Q: Which surface of the target does the binder cover?

A: The target is ClpS, the Clp protease adapter of Nitrosomonas eutropha. The binder, a nanobody, covers a largely hydrophobic set of strands and the adjoining helix and loops, with charged residues around the rim. Every structure and binding outcome here comes from computation, and none is measured.

Q: Here is the target: MAANNRNPESVIEKGKTRLTPPPLYKVILINDDFTPMDFVVKVLRHFFFMDEEMATRIMLKIHTEGAGICGTYPGDIAATKVQQVNEFSKQNQHPLMCVMEKE

And here is the starting nanobody: QVQLQESGGGLVQPGGSLRLSCAASGFTLRDYLSYWVRQAPGEGREWVSVITSSDGSTYYADSVKGRFTIARDNVKNTLYLLMDSLKSDDTAVYYCAAIRVDGPFSPADQHWGQGTQVTVSS

The predicted pose of the binder on its target:
Amino acid sequence: MAANNRNPESVIEKGKTRLTPPPLYKVILINDDFTPMDFVVKVLRHFFFMDEEMATRIMLKIHTEGAGICGTYPGDIAATKVQQVNEFSKQNQHPLMCVMEKE
Amino acid sequence: QVQLQESGGGLVQPGGSLRLSCAASGFTLRDYLSYWVRQAPGEGREWVSVITSSDGSTYYADSVKGRFTIARDNVKNTLYLLMDSLKSDDTAVYYCAAIRVDGPFSPADQHWGQGTQVTVSS
């Protein structure tokens, strides 16, 4: 048993920040037949800070085309928005699904 | 010709297992966000599980977490749903779908299968 020379110090990144920009993620809502259209507008306004006109346009795109991008964010922010939207939808008993996909 | 085709549904007893398949033709499934939805009798469509195109991240509805597994075979161009510990509440028509959205104002490219029936009954 000589091949495994891993110890915690040898695999720990020394706190260096990488110089490449962090990846961005699209936050996407997926259409379903159950979630009311006005709830989708509420989600877009509250979590993605759209005004009524933009939120309505994006909601209609989601409804007619099957999904829509709500915004693009760094990974930790995108993950937070996905979690908040999915939890809000669950609390309101709607199956609306939010996902994130790397750009 | 672009197509998604589900198979593998059937009648199963509670506690049983099924594997659903969704074969894609006419497009490359890996380039799409792919997902399963289900429609129980008299109900709307409910999402079940998603696998993303980029890093293959997976998402599950709470009602199926720990029991269902989504997988994609890029060589066979096929999406799977492995369903374990089936309950009567899982009875539904299961549809696979694939969508690609490149920008907030770009048209989405969406494809649906025709569905496969899963019935969980004693």

How do they meet?

A: Numbering runs sequentially along each chain, without an antibody scheme. The binder's CDR3 lies against target Met54, Lys61 and the stretch from Glu65 to Ile69, while CDR2 meets target Ile30 and Val99 through Lys102. In the framework, Arg45 forms a salt bridge with target Asp33, and Trp47 rests on target Met97.

Q: Is V101F+F105G+S106Q predicted as a gain, a loss or neutral for binding?

A: Neutral, so the start remains the running best. Binder Val101 touches target Ile69 and makes a backbone hydrogen bond to Lys26; Phe101 gives up that bond but spreads over Ile28, Ala67, Gly68 and Ile69. Binder Gly105 loses target Met54, while Gln106 keeps the backbone bond to target Lys61. The gains and losses may cancel.

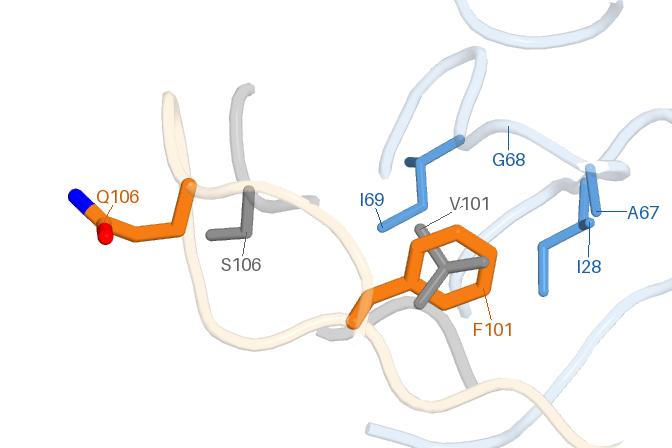
V101F+S106Q near target Ile28 and Ala67 to Ile69, with old side chains gray, new ones orange and target residues blue. The close-ups each come from a single predicted structure, whose polar contacts are dashed; some don't hold up in repeat predictions, and the text doesn't count them.

Q: Is S53A+P104I+F105L a weaker or stronger partner?

A: Stronger, by prediction, and it becomes the running best. Binder Ala53 drops serine's side-chain hydrogen bond to target Glu101 but keeps the backbone one. Ile104 takes over proline's contact with target Ile69, and Leu105 reaches target Arg57 as well as Met54. The aliphatic pair may fit this patch better, though no substitution is isolated.

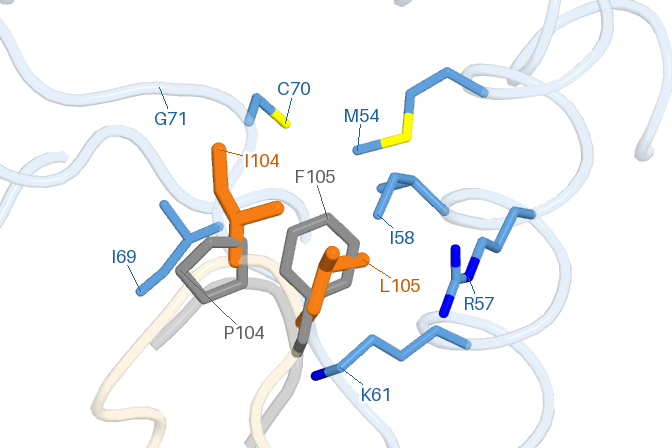
P104I+F105L near target Met54, Arg57, Ile58 and Ile69.

Q: How does binding shift, if at all, with T52N+I99E+V101F?

A: Predicted binding shifts far downward. In the running best, binder Thr52 rests on target Glu101, and Ile99 on target Gly66 and Ala67; the mutant cannot be placed reliably. Since Phe101 is tolerated earlier, suspicion falls on the other two, perhaps on the cost of burying glutamate's charge.

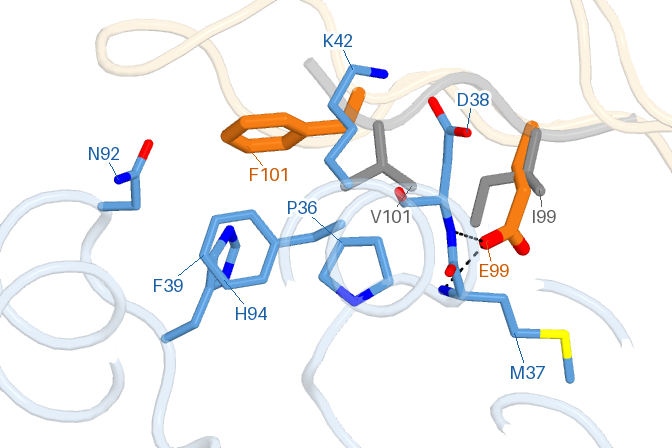
V101F+I99E, with the old binder laid onto the new pose, near target Met37, Asp38 and Phe39.

Q: Is V101F+S106G+Q110L expected to increase affinity?

A: No; no real change is expected, and the running best stays. Binder Phe101 again covers target Ile28 and Ala67 to Ile69, Gly106 keeps the bond to target Lys61, and Leu110 leans on target Glu65, which glutamine only grazes. Losses elsewhere, including binder Asp62's salt bridge to target Lys90, may offset this.

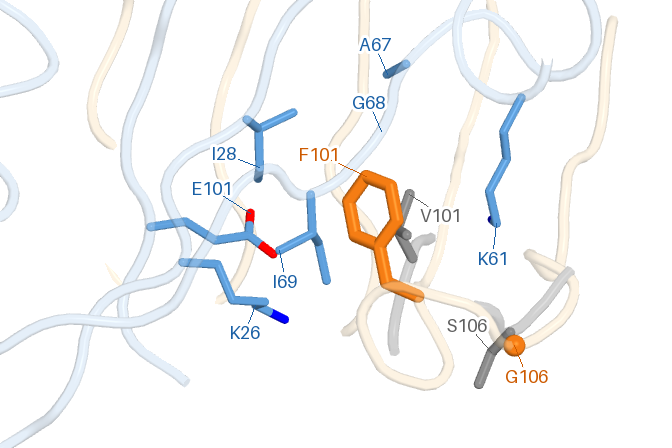
V101F+S106G near target Ile28, Lys61 and Ile69.

Q: Gain, loss or neutral for I104P+S106G+A108P?

A: A large predicted loss, with no dependable binding arrangement. Binder Pro104 and Gly106 are each tolerated in earlier designs, which points toward Pro108. Binder Ala108 bonds to target Glu65 through its backbone, and proline, rigid and lacking an amide hydrogen, could disrupt that.

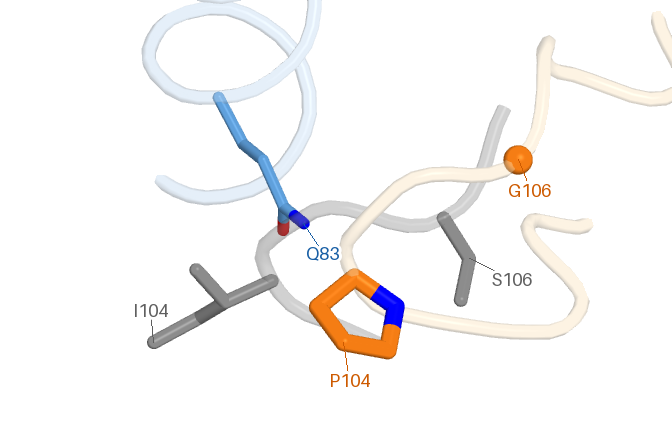
I104P+S106G, with the old binder laid onto the new pose, near target Gln83.

Q: Does D102V+G103W+I104W make a weaker or stronger partner?

A: Slightly weaker, the prediction suggests. Binder Val102 stays marginal, like the aspartate. Trp103 settles on target Ile69 and Cys70, where glycine offers little, but Trp104 loses isoleucine's hold on Ile69, and binder Val101 loses its bond to target Lys26. Adjacent tryptophans may be too bulky to seat together.

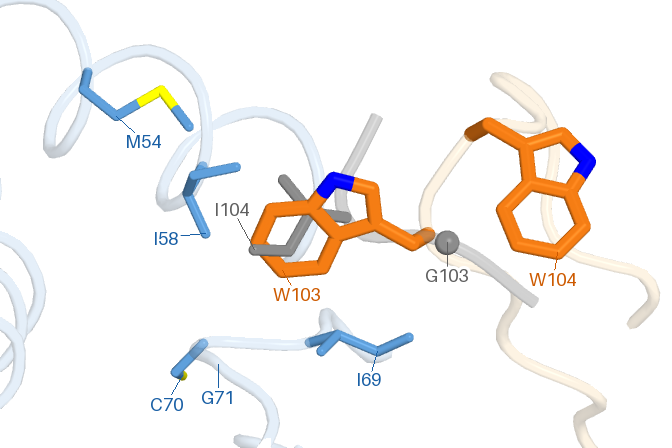
G103W+I104W near target Ile58, Ile69 and Cys70.

Q: Which way, if any, does T52H+D55Y+Y59M shift binding?

A: Sharply downward in the prediction, leaving the binder's placement uncertain. Binder Tyr59 normally lies on target Met97 and Val99 and hydrogen-bonds to the Met100 backbone; methionine has neither its ring nor its hydroxyl. That is a plausible cause, but binder Thr52, against target Glu101, and the peripheral Asp55 also give way to larger residues.

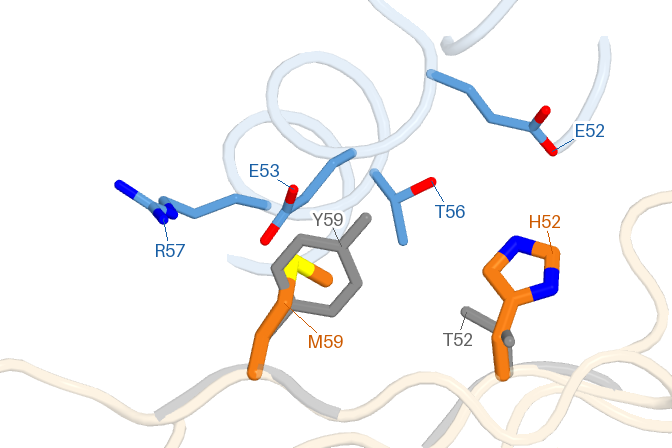
Y59M+T52H, with the old binder laid onto the new pose, near target Glu52, Glu53, Thr56 and Arg57.

Q: Should V101F+Q110V raise affinity?

A: Yes, an increase is expected, and this becomes the running best. Binder Phe101 trades the bond to target Lys26 for broad contact with Ile28 and Ala67 to Ile69, and Val110 rests on target Glu65. Binder Tyr35 also gains a hydrogen bond to the target Gly66 backbone. Phe101 appears in neutral mutants too, so any benefit seems to depend on the accompanying substitutions.

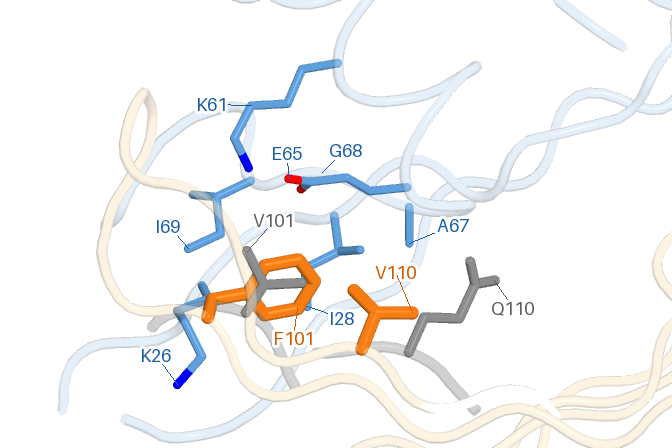
V101F+Q110V near target Ile28, Glu65 and Ala67 to Ile69.

Q: How would you label Y59V+I104Q+L105A: gain, loss or neutral?

A: Loss, predicted to be large, with no trustworthy pose. In the running best, binder Tyr59 touches target Val99, while Ile104 and Leu105 together cover target Met54, Arg57, Ile58 and Ile69. Smaller or more polar side chains probably weaken both patches at once.

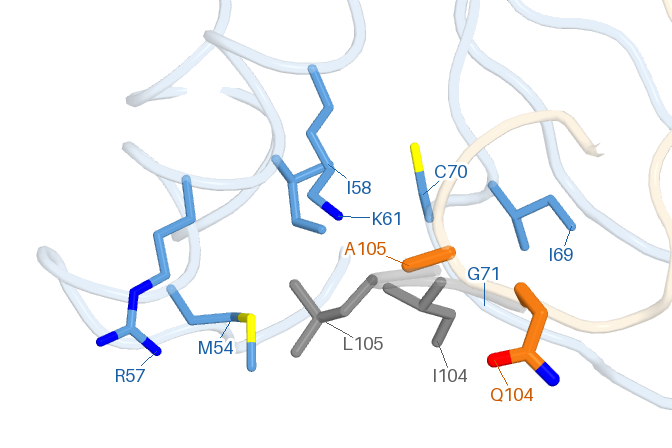
L105A+I104Q near target Met54, Arg57, Ile58 and Ile69.

Q: Weaker or stronger with S57F+D102T+S106G?

A: Stronger, as modelled, making it the running best. The substituted residues hardly explain why: binder Phe57 only brushes target Tyr25, Thr102 makes no lasting contact, and Gly106 keeps serine's backbone bond to target Lys61. The effect may be indirect, since binder Leu33 gains target Glu101, Tyr59 regains target Met97, and Asp55 replaces Ser54 in bonding to target Lys102.

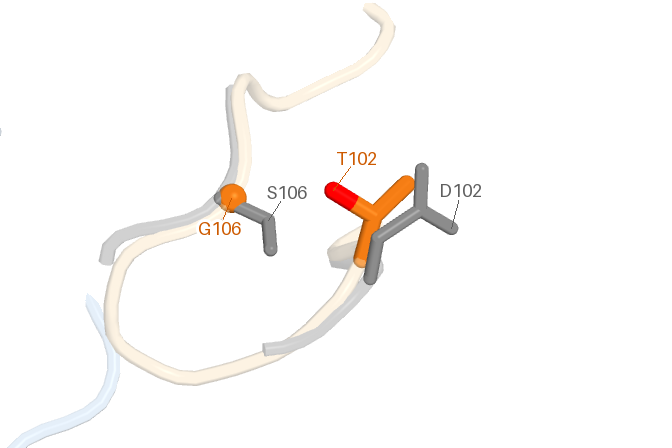
S106G+D102T, with no target residue close enough to be drawn.

Q: Does binding shift with A53S+G106S?

A: It doesn't shift appreciably in the prediction, so neither substitution is kept. Binder Ser53 restores a hydrogen bond to target Glu101, but binder Asp55 now sits near that same negative charge, possibly cancelling the benefit. Binder position 106 bonds to target Lys61 either way, as it does with glutamine, consistent with a backbone role.

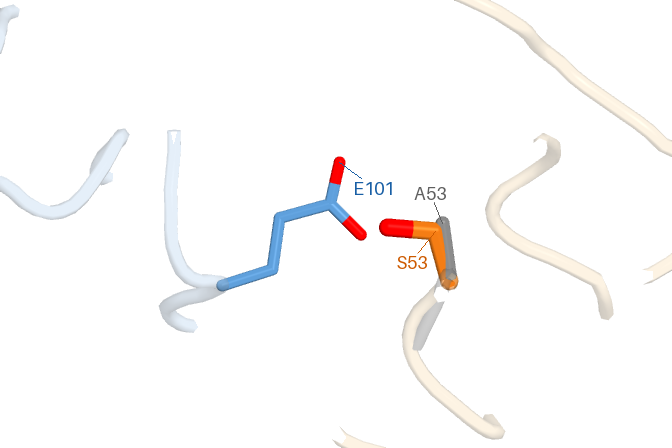
A53S near target Glu101.

Q: Is F101L+G103Y expected to increase affinity?

A: No; a large decrease is expected, and the contacts explain it poorly. Binder Leu101 touches the same residues as phenylalanine and recovers the bond to target Lys26, while Tyr103 stays marginal, like glycine. Binder Val50 does lose target Ile30, and Asp55 its bond to target Lys102, so the nanobody may sit differently.

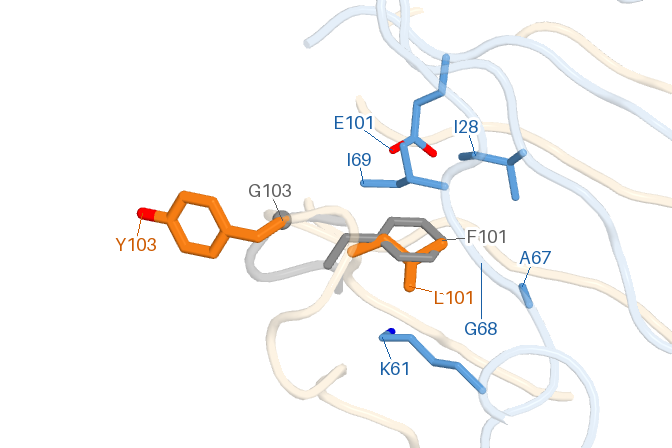
F101L+G103Y near target Ile28, Lys61 and Ile69.

Q: Is Y59L+L105N a gain, a loss or neutral?

A: A large computed loss, and no convincing complex forms. Leucine at binder position 59 lacks tyrosine's hydroxyl for the target Met100 backbone, and Asn105 puts a polar amide where leucine meets target Met54 and Arg57. Either or both could be responsible.

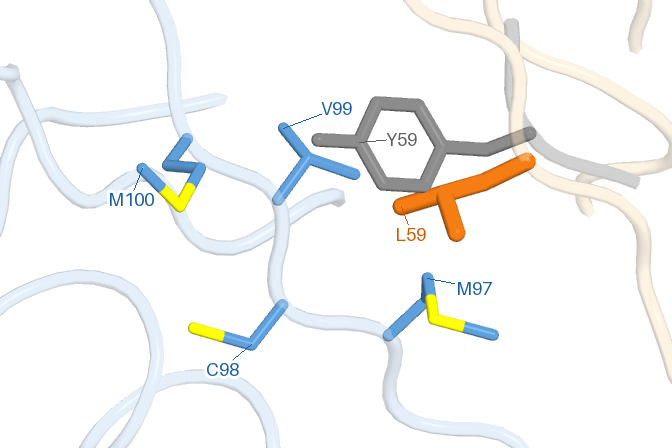
Y59L near target Met97, Val99 and Met100.

Q: Is D55V+F101V a weaker or stronger partner?

A: Much weaker, it appears from the prediction. Binder Val55 still touches target Lys102 but loses aspartate's hydrogen bond. Val101 regains the bond to target Lys26 yet no longer covers Ile28 or Gly68, and binder Tyr35 loses its bond to target Gly66. This fits a preference for the ring at 101, without isolating it.

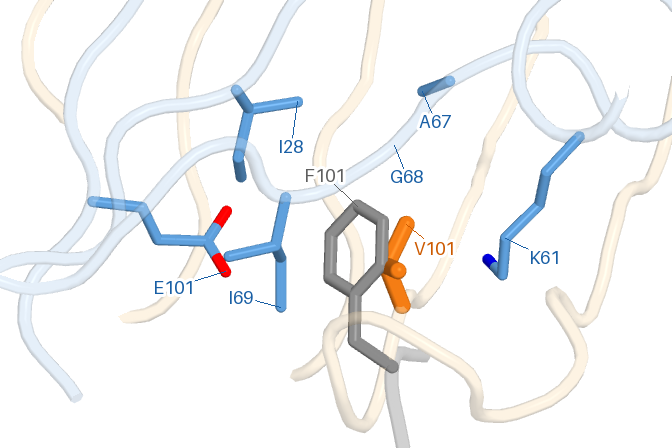
F101V near target Ile28 and Ala67 to Ile69.

Q: How, if at all, does A53H+I104D+A108R move binding?

A: Steeply downward, by prediction, with no reliable placement. Binder Asp104 would bring a charge to target Ile58, Ile69 and Cys70, where isoleucine sits. His53 and Arg108 could also crowd the backbone bonds that the alanines make to target Glu101 and Glu65.

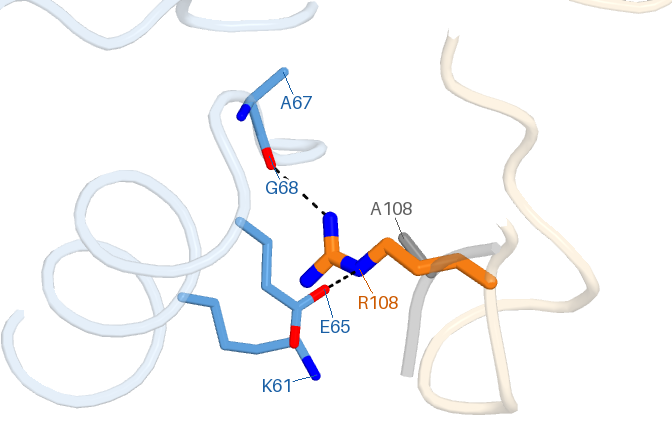
A108R near target Lys61, Glu65 and Ala67.

Q: Should affinity rise with G103S+I104P+L105F?

A: No; little change is expected, and the running best stands. Binder Ser103 remains marginal. Pro104 keeps target Ile69 but lets go of Ile58 and Cys70, while Phe105 picks up target Ile58 alongside Met54 and Arg57. The larger ring may compensate for its smaller neighbor.

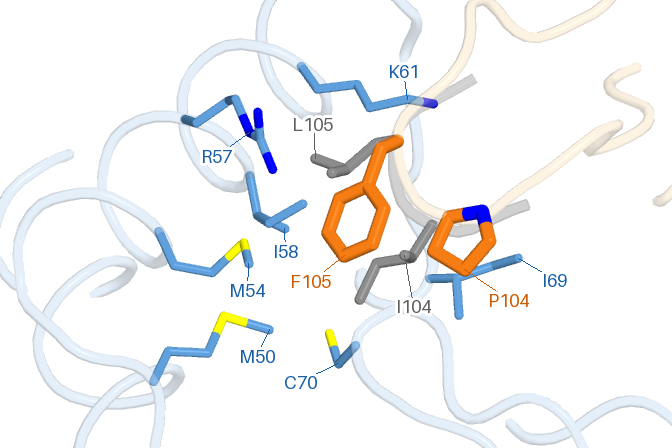
L105F+I104P near target Met54, Arg57, Ile58 and Ile69.

Q: Which design is best overall?

A: The one carrying S53A+S57F+V101F+D102T+P104I+F105L+S106G+Q110V. It is predicted to bind far better than the start, with a confidently modelled interface.

Its sequence is: QVQLQESGGGLVQPGGSLRLSCAASGFTLRDYLSYWVRQAPGEGREWVSVITASDGFTYYADSVKGRFTIARDNVKNTLYLLMDSLKSDDTAVYYCAAIRFTGILGPADVHWGQGTQVTVSS

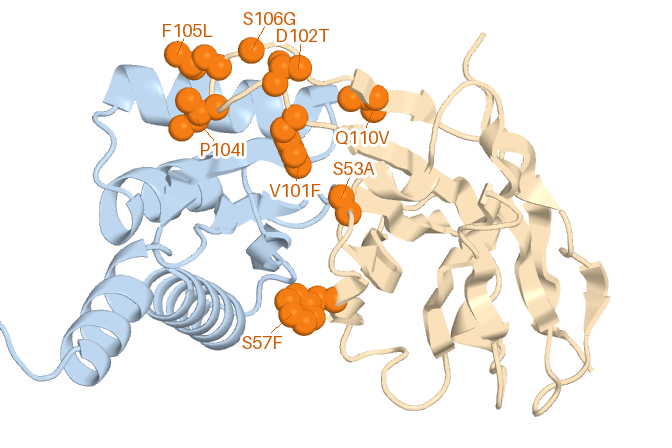
The whole final complex, with the target pale blue, the binder pale orange and side chains that differ from the start as orange spheres.

Q: What does this target want from a binder?

A: The predictions favor a hydrophobic CDR3 face: phenylalanine at 101 over target Ile28 and Ala67 to Ile69, and nonpolar residues at 104 and 105 over target Met54, Ile58 and Ile69. Isoleucine with leucine serves there, and proline with phenylalanine does about as well in the final setting. They also favor keeping binder Tyr59 against target Met97 to Met100, and Asp55 bonded to target Lys102.

Binder positions 53, 106 and 108 bond through the backbone, with alanine or serine accepted at 53, glycine, serine or glutamine at 106, and alanine retained at 108. Binder Tyr35, Arg45, Trp47, Val50 and Asp62 support the interface but are never varied.

The predictions disfavor mutants with a charge at binder position 99 or 104, polar residues at 104 or 105, proline or arginine at 108, bulky rings at 103, or replacements for Thr52 or Tyr59. Because every mutant combines substitutions, each of these preferences remains an inference.